# Mutating a nanobody against a Mucilaginibacter lipocalin-like protein

The target is a lipocalin-like domain-containing protein from Mucilaginibacter.

Target sequence: MKTILKIILLPISLWTACTSNKTTGFTPGTYVNHAESTYSVADDTLKISADYQITRRTTYHRTNGQPKHLTKHFTGVWDENKQVLTLTQTGTVLLFRPAEKTLLLGNSIYRKIN

Starting nanobody (both chains are numbered sequentially): EVQLLESGGGLVQPGGSLRLSCAASGRTSSLEGMGWFRQAPGKGREFVATIEWRDGKTYYGDSVKGRFTISRDNSKNTAYLQMNSLRAEDTAVYYCAAADDDIFPPDKEQFYAYWGQGTQVTVSS

Predicted structure:
Amino acid sequence: MKTILKIILLPISLWTACTSNKTTGFTPGTYVNHAESTYSVADDTLKISADYQITRRTTYHRTNGQPKHLTKHFTGVWDENKQVLTLTQTGTVLLFRPAEKTLLLGNSIYRKIN
Amino acid sequence: EVQLLESGGGLVQPGGSLRLSCAASGRTSSLEGMGWFRQAPGKGREFVATIEWRDGKTYYGDSVKGRFTISRDNSKNTAYLQMNSLRAEDTAVYYCAAADDDIFPPDKEQFYAYWGQGTQVTVSS
């Protein structure tokens, strides 16, 4: 419930009125991360919709274990100035880096694939 | 939904000991694991230790195995990290982390949904 600064956040001229109610930017898409260690291998996918709904699909297994799958859903709140999407369920922050075609979850790099 | 309150950091001499605590509050029925990561200046975040909440299984980073012990008290929703035989290389900000997934890779920071603000541990002679 930010009352004041969010109004200043966006000069109307920068929003380009022709794209006002629909995201056409970098953020919607599918982002992937592969992580390996001596304990486990994980493949993680974040699918982000234009209305900032997030589906996270994880496939992981322990070393010598069978693959396991997990799907979770989140709602995001977008901050244009900081280029972050904050997940309302956990407070997790996804930082978007369009020039690198990635997002960061903490120190973990997720690459955009579409 | 889950808040983590960390305590127990400080300054200690090499060879000394410290005990970190991390108390979870809020929607704690969803906890599946708790652990610590640490970050030294100019370095990435390093896995320290994790304990699975339901069965008590523990995991340790190679650099701390044999010196650090993680434990839990489910009735207090609290994890403890006993750090013995401390060395200068253990100096870092220690971050408590919690997972709310029923399966989670213990050493992968991106699968911990909740994080403490960090506590400084300094090992200096």

All structures here are predicted, and every change in binding is a computational model's judgment of those interfaces, not a measurement.

## CDR3 at the target's A42, D44, R56 and T58

Step 1 is F111->Y, in the nanobody's CDR3, where the phenylalanine rests on target A42, D44, R56 and T58. The modelled interaction gets weaker. Tyrosine touches the same residues, so contacts alone don't explain the drop, though the added hydroxyl may be awkward to bury. The starting design remains the parent, meaning the best design so far.

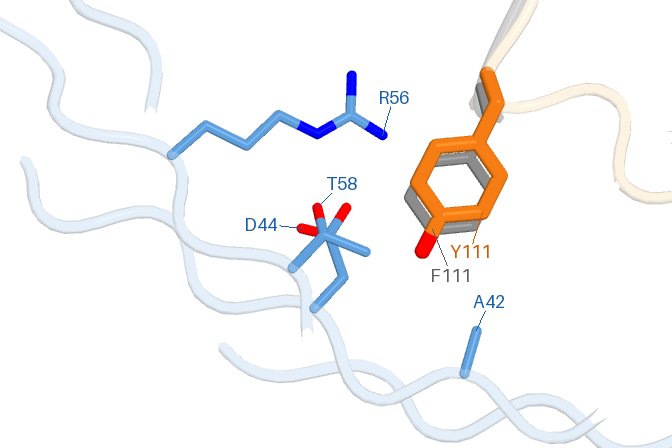
F111->Y beside target A42, D44, R56 and T58, with the old side chain gray, the new one orange and target residues blue. These views use one predicted model apiece and draw its polar contacts as dashes; the text follows the consensus of the predictions, so the two can differ.

Step 2 replaces the same ring with an aliphatic side chain, F111->L. This is predicted to weaken binding. Leucine reaches only target T58, and binder Q110 loses its hydrogen bond to target S108, although framework F47 picks up target Y39. Leucine probably covers too little of this patch.

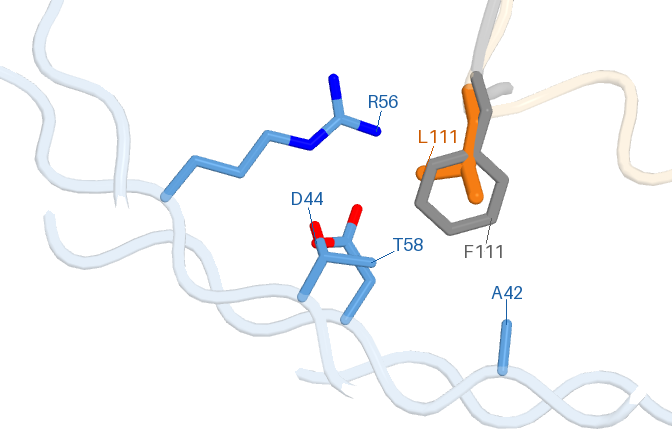
F111->L with target A42, D44, R56 and T58.

## CDR2 and CDR3 around the target's R62 and K72

Step 3 combines Y59->D in CDR2 with D101->F, I103->V and F104->V in CDR3. In the parent, Y59 lies against target Y39 and R62, hydrogen-bonding to the latter. D101 touches target L70 and forms a salt bridge with K72, I103 also touches L70, and F104 grazes target Y60 and R62.

The modelled interface improves, and this becomes the parent. D59 now pairs with target R62, while binder E52 loses that salt bridge. F101 lies on target K72 and F74, and both valines just brush target Y60. Binder D100 gains a backbone hydrogen bond to target K72, and binder K108 bonds to target S37 and the S40 backbone. The loop may simply seat better, but no single mutation can take the credit.

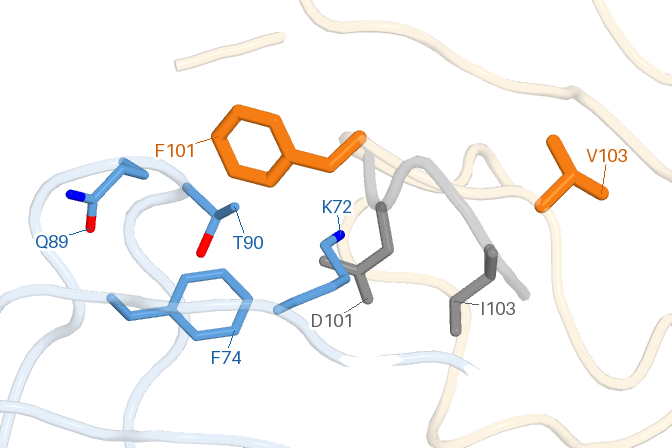
D101->F and I103->V with target K72, F74, Q89 and T90, the old binder overlaid on the new pose.

## CDR3 across the target's sheet

Step 4, D107->S, changes an aspartate that hydrogen-bonds to target S37 and S40 and leans on Y39. The variant is predicted to bind much worse. Serine hardly reaches S37, the pose shifts, and binder K108 loses its bonds to target S37 and S40. A short, neutral side chain probably cannot stand in for the carboxylate.

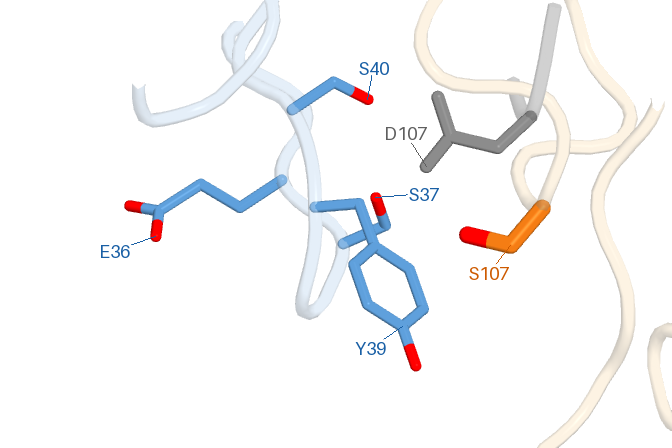
D107->S near target E36, S37, Y39 and S40.

Step 5 tries Q110->D. The glutamine hydrogen-bonds to target N33, makes a backbone hydrogen bond with R56 and rests against S108. By the model, the mutant is far less likely to bind, and it has no reliable pose to inspect. Aspartate plausibly lacks the reach, and its side chain cannot donate hydrogen bonds as an amide does.

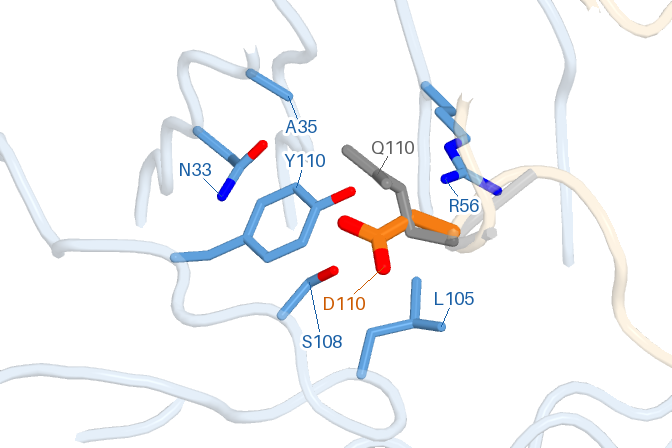
Q110->D overlaid on the parent's pose, with target N33, A35, R56, L105, S108 and Y110.

Step 6, Q110->V, puts a hydrophobic residue in place of that link to target N33. The modelled interaction gets much weaker, again without a trustworthy placement. Valine is short and has no polar tip, which suggests that length and hydrogen bonding both matter here.

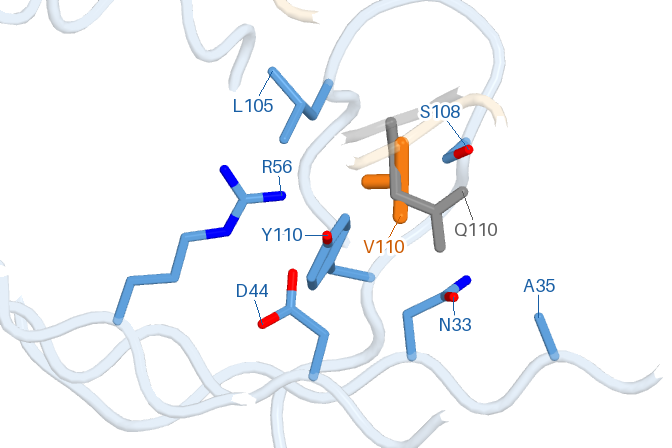
Q110->V among target N33, A35, D44, R56, L105, S108 and Y110.

Step 7 enlarges the ring lying on target A42, D44, R56 and T58, with F111->W. The modelled interface deteriorates sharply, and no dependable pose emerges. The indole may be too bulky in this parent. Along with tyrosine and leucine, it points to a close fit for phenylalanine.

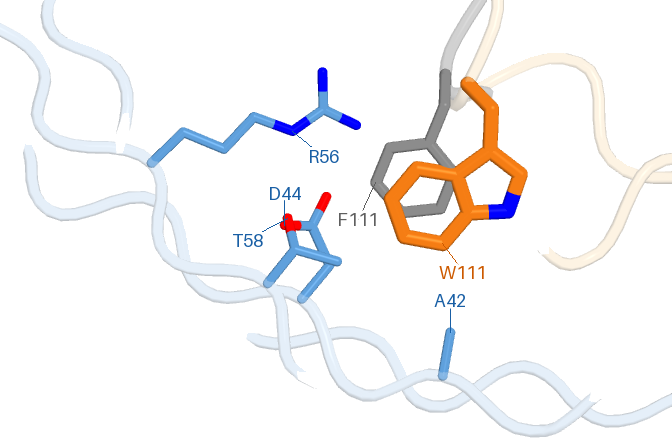
F111->W with target A42, D44, R56 and T58.

Step 8, D107->E, lengthens the acid that bonds to target S37 and S40 and touches Y39. Predicted binding is much weaker. The contacts don't show why: glutamate keeps them and adds a bond to the S40 backbone, while binder K108 gains target V41. Given the serine result, the site may need both aspartate's carboxylate and its exact length.

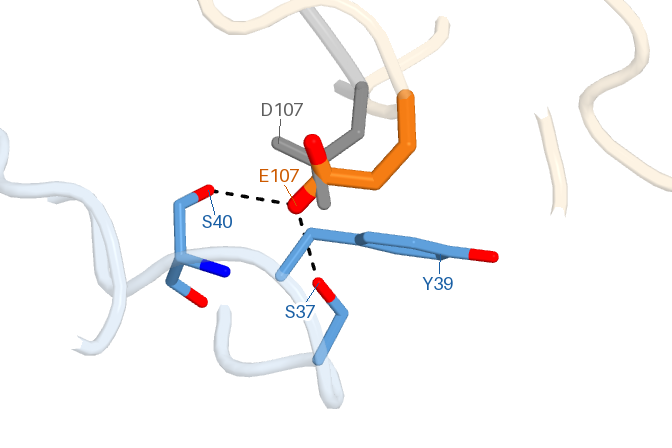
D107->E beside target S37, Y39 and S40.

## The ends of CDR3 near the target's T90

Step 9 is A113->K, at an alanine that only skims target T90 and T92. This is predicted to weaken binding greatly. Lysine finds the backbone of target G91, but binder Y114 leaves T90 and binder D100 loses its backbone bond to target K72. The long side chain probably displaces its neighbours.

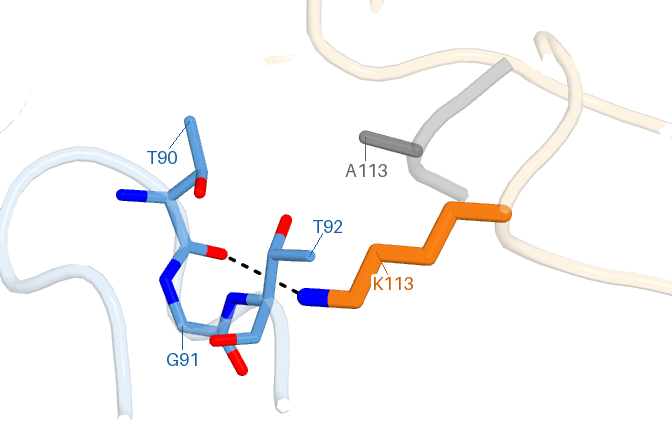
A113->K next to target T90, G91 and T92.

Step 10, D100->H, replaces an aspartate that touches target T90 and holds K72 through a salt bridge and a backbone hydrogen bond. The model finds binding far less likely and cannot place the nanobody with confidence. Losing the negative partner for K72 is the probable cause.

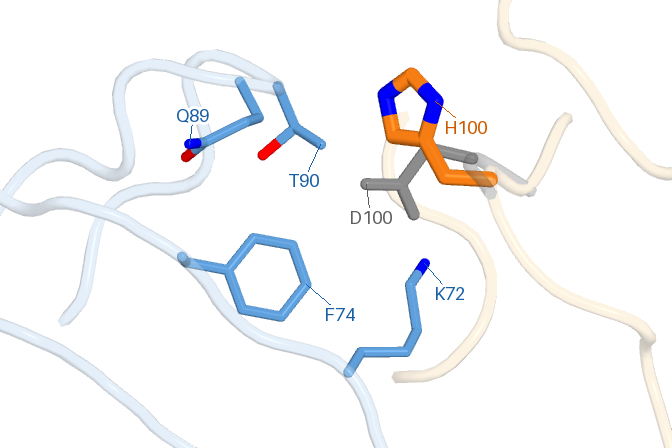
D100->H overlaid on the parent's pose, with target K72, F74, Q89 and T90.

## Around the target's Y60, R62 and L70

Step 11 makes P105->F in CDR3, where the proline sits on target A42 and Y60. The modelled interaction gets stronger, and the mutation is carried forward. Phenylalanine spreads over target T58, Y60, K68 and L70, although binder D100 loses its backbone bond to target K72 and binder K108 leaves target E36. The larger ring likely buries more surface, and removing proline may also let the loop adjust.

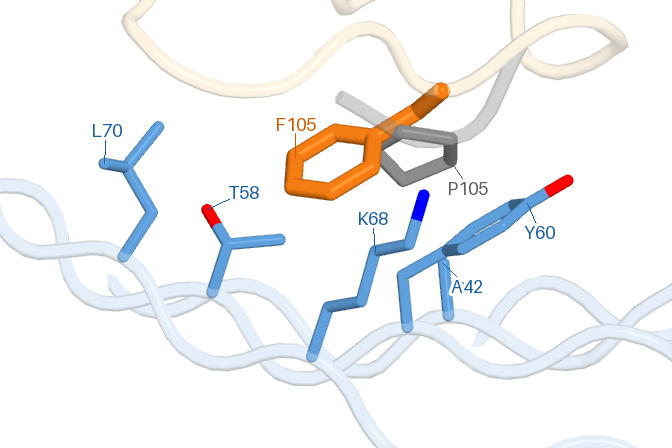
P105->F with target A42, T58, Y60, K68 and L70.

Step 12, D59->Y, restores the original CDR2 residue in place of an aspartate that hydrogen-bonds to target Y39 and pairs with R62. The design is predicted to bind better and becomes the parent. Y59 itself makes no consistent target contact, but binder V103 gains a backbone hydrogen bond to R62, and binder F105 now lies along the target from A35 to A42. The benefit looks indirect, perhaps coming from how CDR3 settles.

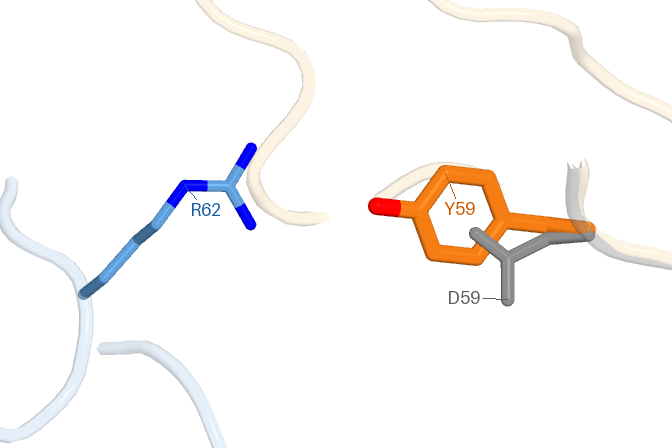
D59->Y near target R62, the old binder overlaid on the new pose.

Step 13 is another reversion, F101->D, of a ring now resting on target Y60 and L70. Predicted binding is essentially unchanged, so the parent keeps F101. Aspartate touches L70 and regains the K72 salt bridge. Binder Y59 and Y60 re-engage target Y39, while binder V104 leaves target R62 and binder E109 leaves target G106. These gains and losses seem to cancel.

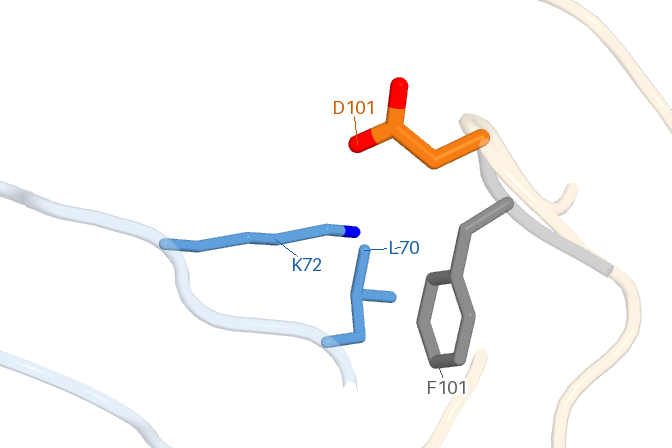
F101->D with target L70 and K72, the old binder overlaid on the new pose.

## CDR2 and the length of CDR3

Step 14 combines Y59->I, V103->L, F105->G and F111->W. In the parent, Y59 has no lasting contact and V103 makes its backbone bond to target R62. F105 covers target A35, E36, S37, S40, V41 and A42, and F111 sits on target A35, A42 and D44.

The modelled interface deteriorates. I59 reaches target Y39 and W111 fits against A42, D44 and T58, but L103 only grazes R62 and G105 scarcely meets S40. Losing the ring at 105 is a plausible cost, though the four effects cannot be separated.

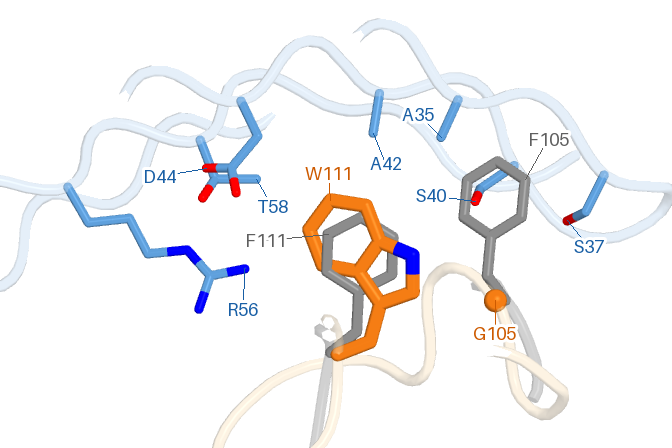
F111->W and F105->G with target A35, S37, S40, A42, D44, R56 and T58.

Step 15 is Q110->S. In this parent the glutamine hydrogen-bonds to target N33, S108 and Y110, touches target L105 and keeps its backbone bond with R56. The mutant is predicted to bind far worse. Serine retains the R56 and L105 contacts but none of the side-chain hydrogen bonds, and binder F111 slips off target A35 and D44. Like aspartate and valine, it seems too short to do glutamine's job.

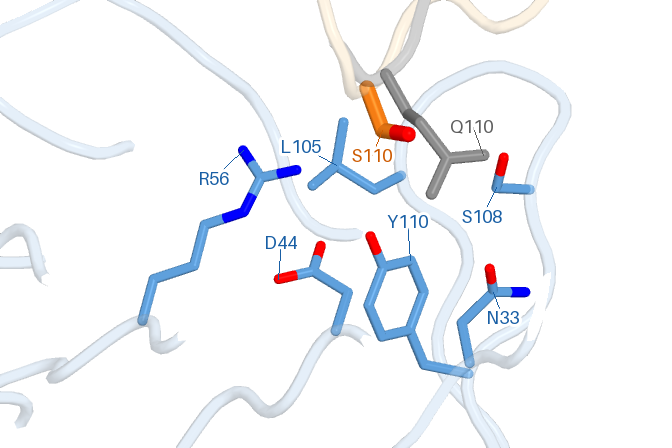
Q110->S among target N33, D44, R56, L105, S108 and Y110.

Step 16 brings together Y59->D, D100->F, F101->I and F111->M. Beforehand, Y59 is largely free of the target, D100 pairs with target K72, F101 lies on target Y60 and L70, and F111 on A35, A42 and D44. The modelled interaction gets much weaker. In a different pose, D59 finds no regular partner, F100 sits on target T90, I101 meets R56 and F74, and M111 merely brushes R56. Removing both the salt bridge and the F111 ring probably contributes, in line with the single mutations at those positions.

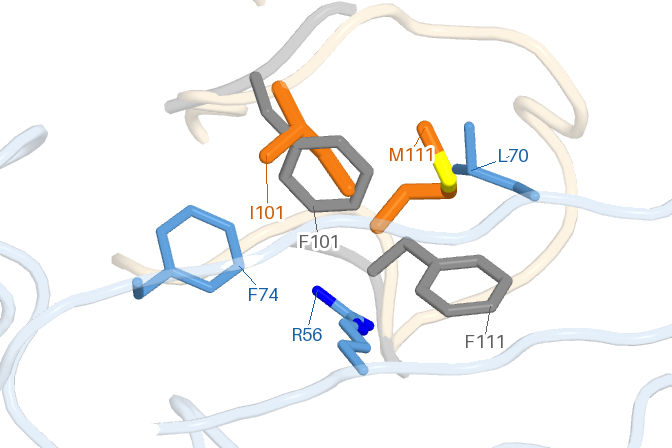
F101->I and F111->M with target R56, L70 and F74, the old binder overlaid on the new pose.

Step 17 makes E52->Y in CDR2, plus D102->I, V104->M and K108->Y. In the parent, E52 forms a salt bridge with target R62, and D102 forms one with K68 while hydrogen-bonding to target Y60. V104 touches target Y60 and R62 and has a backbone bond to S40, and K108 rests on target A35. By the model, this variant is much less likely to bind, with no convincing pose. Stripping two acids from a basic surface is a reasonable suspect, but the added bulk could matter too.

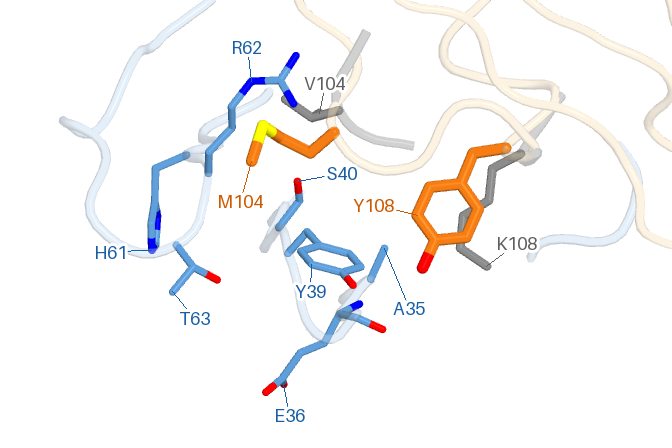
K108->Y and V104->M overlaid on the parent's pose, with target A35, E36, Y39, S40, H61, R62 and T63.

Step 18 combines E52->D, V104->L, F105->Y and E109->P. The old residues respectively pair with target R62, bridge target S40, Y60 and R62, cover the stretch from A35 to A42, and touch target G106. The set is predicted to weaken binding severely. The pose shifts, Y105 moves onto target T58 and Y60, and D52, L104 and P109 make no stable contact. Binder D100 also loses its salt bridge to target K72, and binder D102 its bond to target Y60. Proline may distort the loop, but nothing isolates its effect.

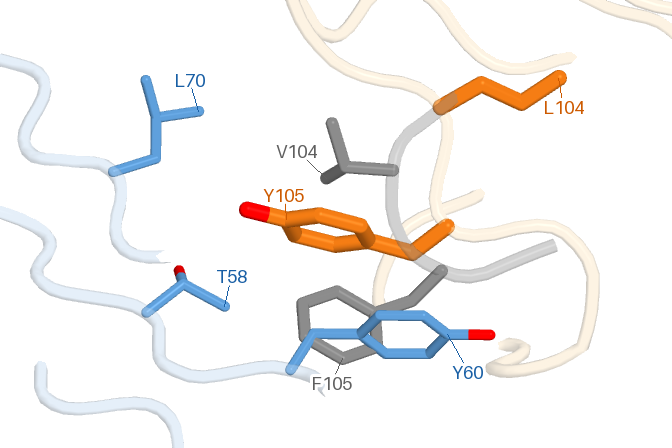
F105->Y and V104->L with target T58, Y60 and L70, the old binder overlaid on the new pose.

## What the target wants from a binder

The best design is the parent from step 12, carrying D101->F, I103->V, F104->V and P105->F, with Y59 restored. It has a confidently modelled interface and is predicted to bind far better than the starting nanobody.

Its sequence is: EVQLLESGGGLVQPGGSLRLSCAASGRTSSLEGMGWFRQAPGKGREFVATIEWRDGKTYYGDSVKGRFTISRDNSKNTAYLQMNSLRAEDTAVYYCAAADFDVVFPDKEQFYAYWGQGTQVTVSS

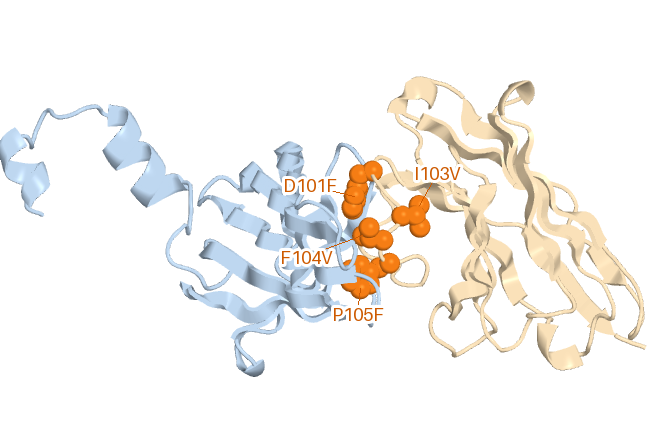
The whole final complex, with the target pale blue, the binder pale orange and side chains that differ from the start as orange spheres.

The predictions favor an interface carried mostly by CDR3. Binder position 110 needs glutamine's long, neutral amide to reach target N33, S108 and Y110. Position 111 does best with phenylalanine over target A42 and D44, and phenylalanine beats proline at 105. The target's basic K72, K68 and R62 are met by binder D100, D102 and E52, though only D100 is tested alone. Aspartate at 107 outperforms both serine and glutamate.

Position 101 accepts either a ring or an acid, and tyrosine is preferred to aspartate at 59. The valines at 103 and 104 supply backbone hydrogen bonds, but their individual value is untested.

The model argues against shortening Q110, resizing or hydroxylating F111, removing the acid at 100 and putting lysine at 113. Be wary, too, of judging a mutation by its new contacts, since E107 and K113 each add a hydrogen bond and are still predicted to bind much worse.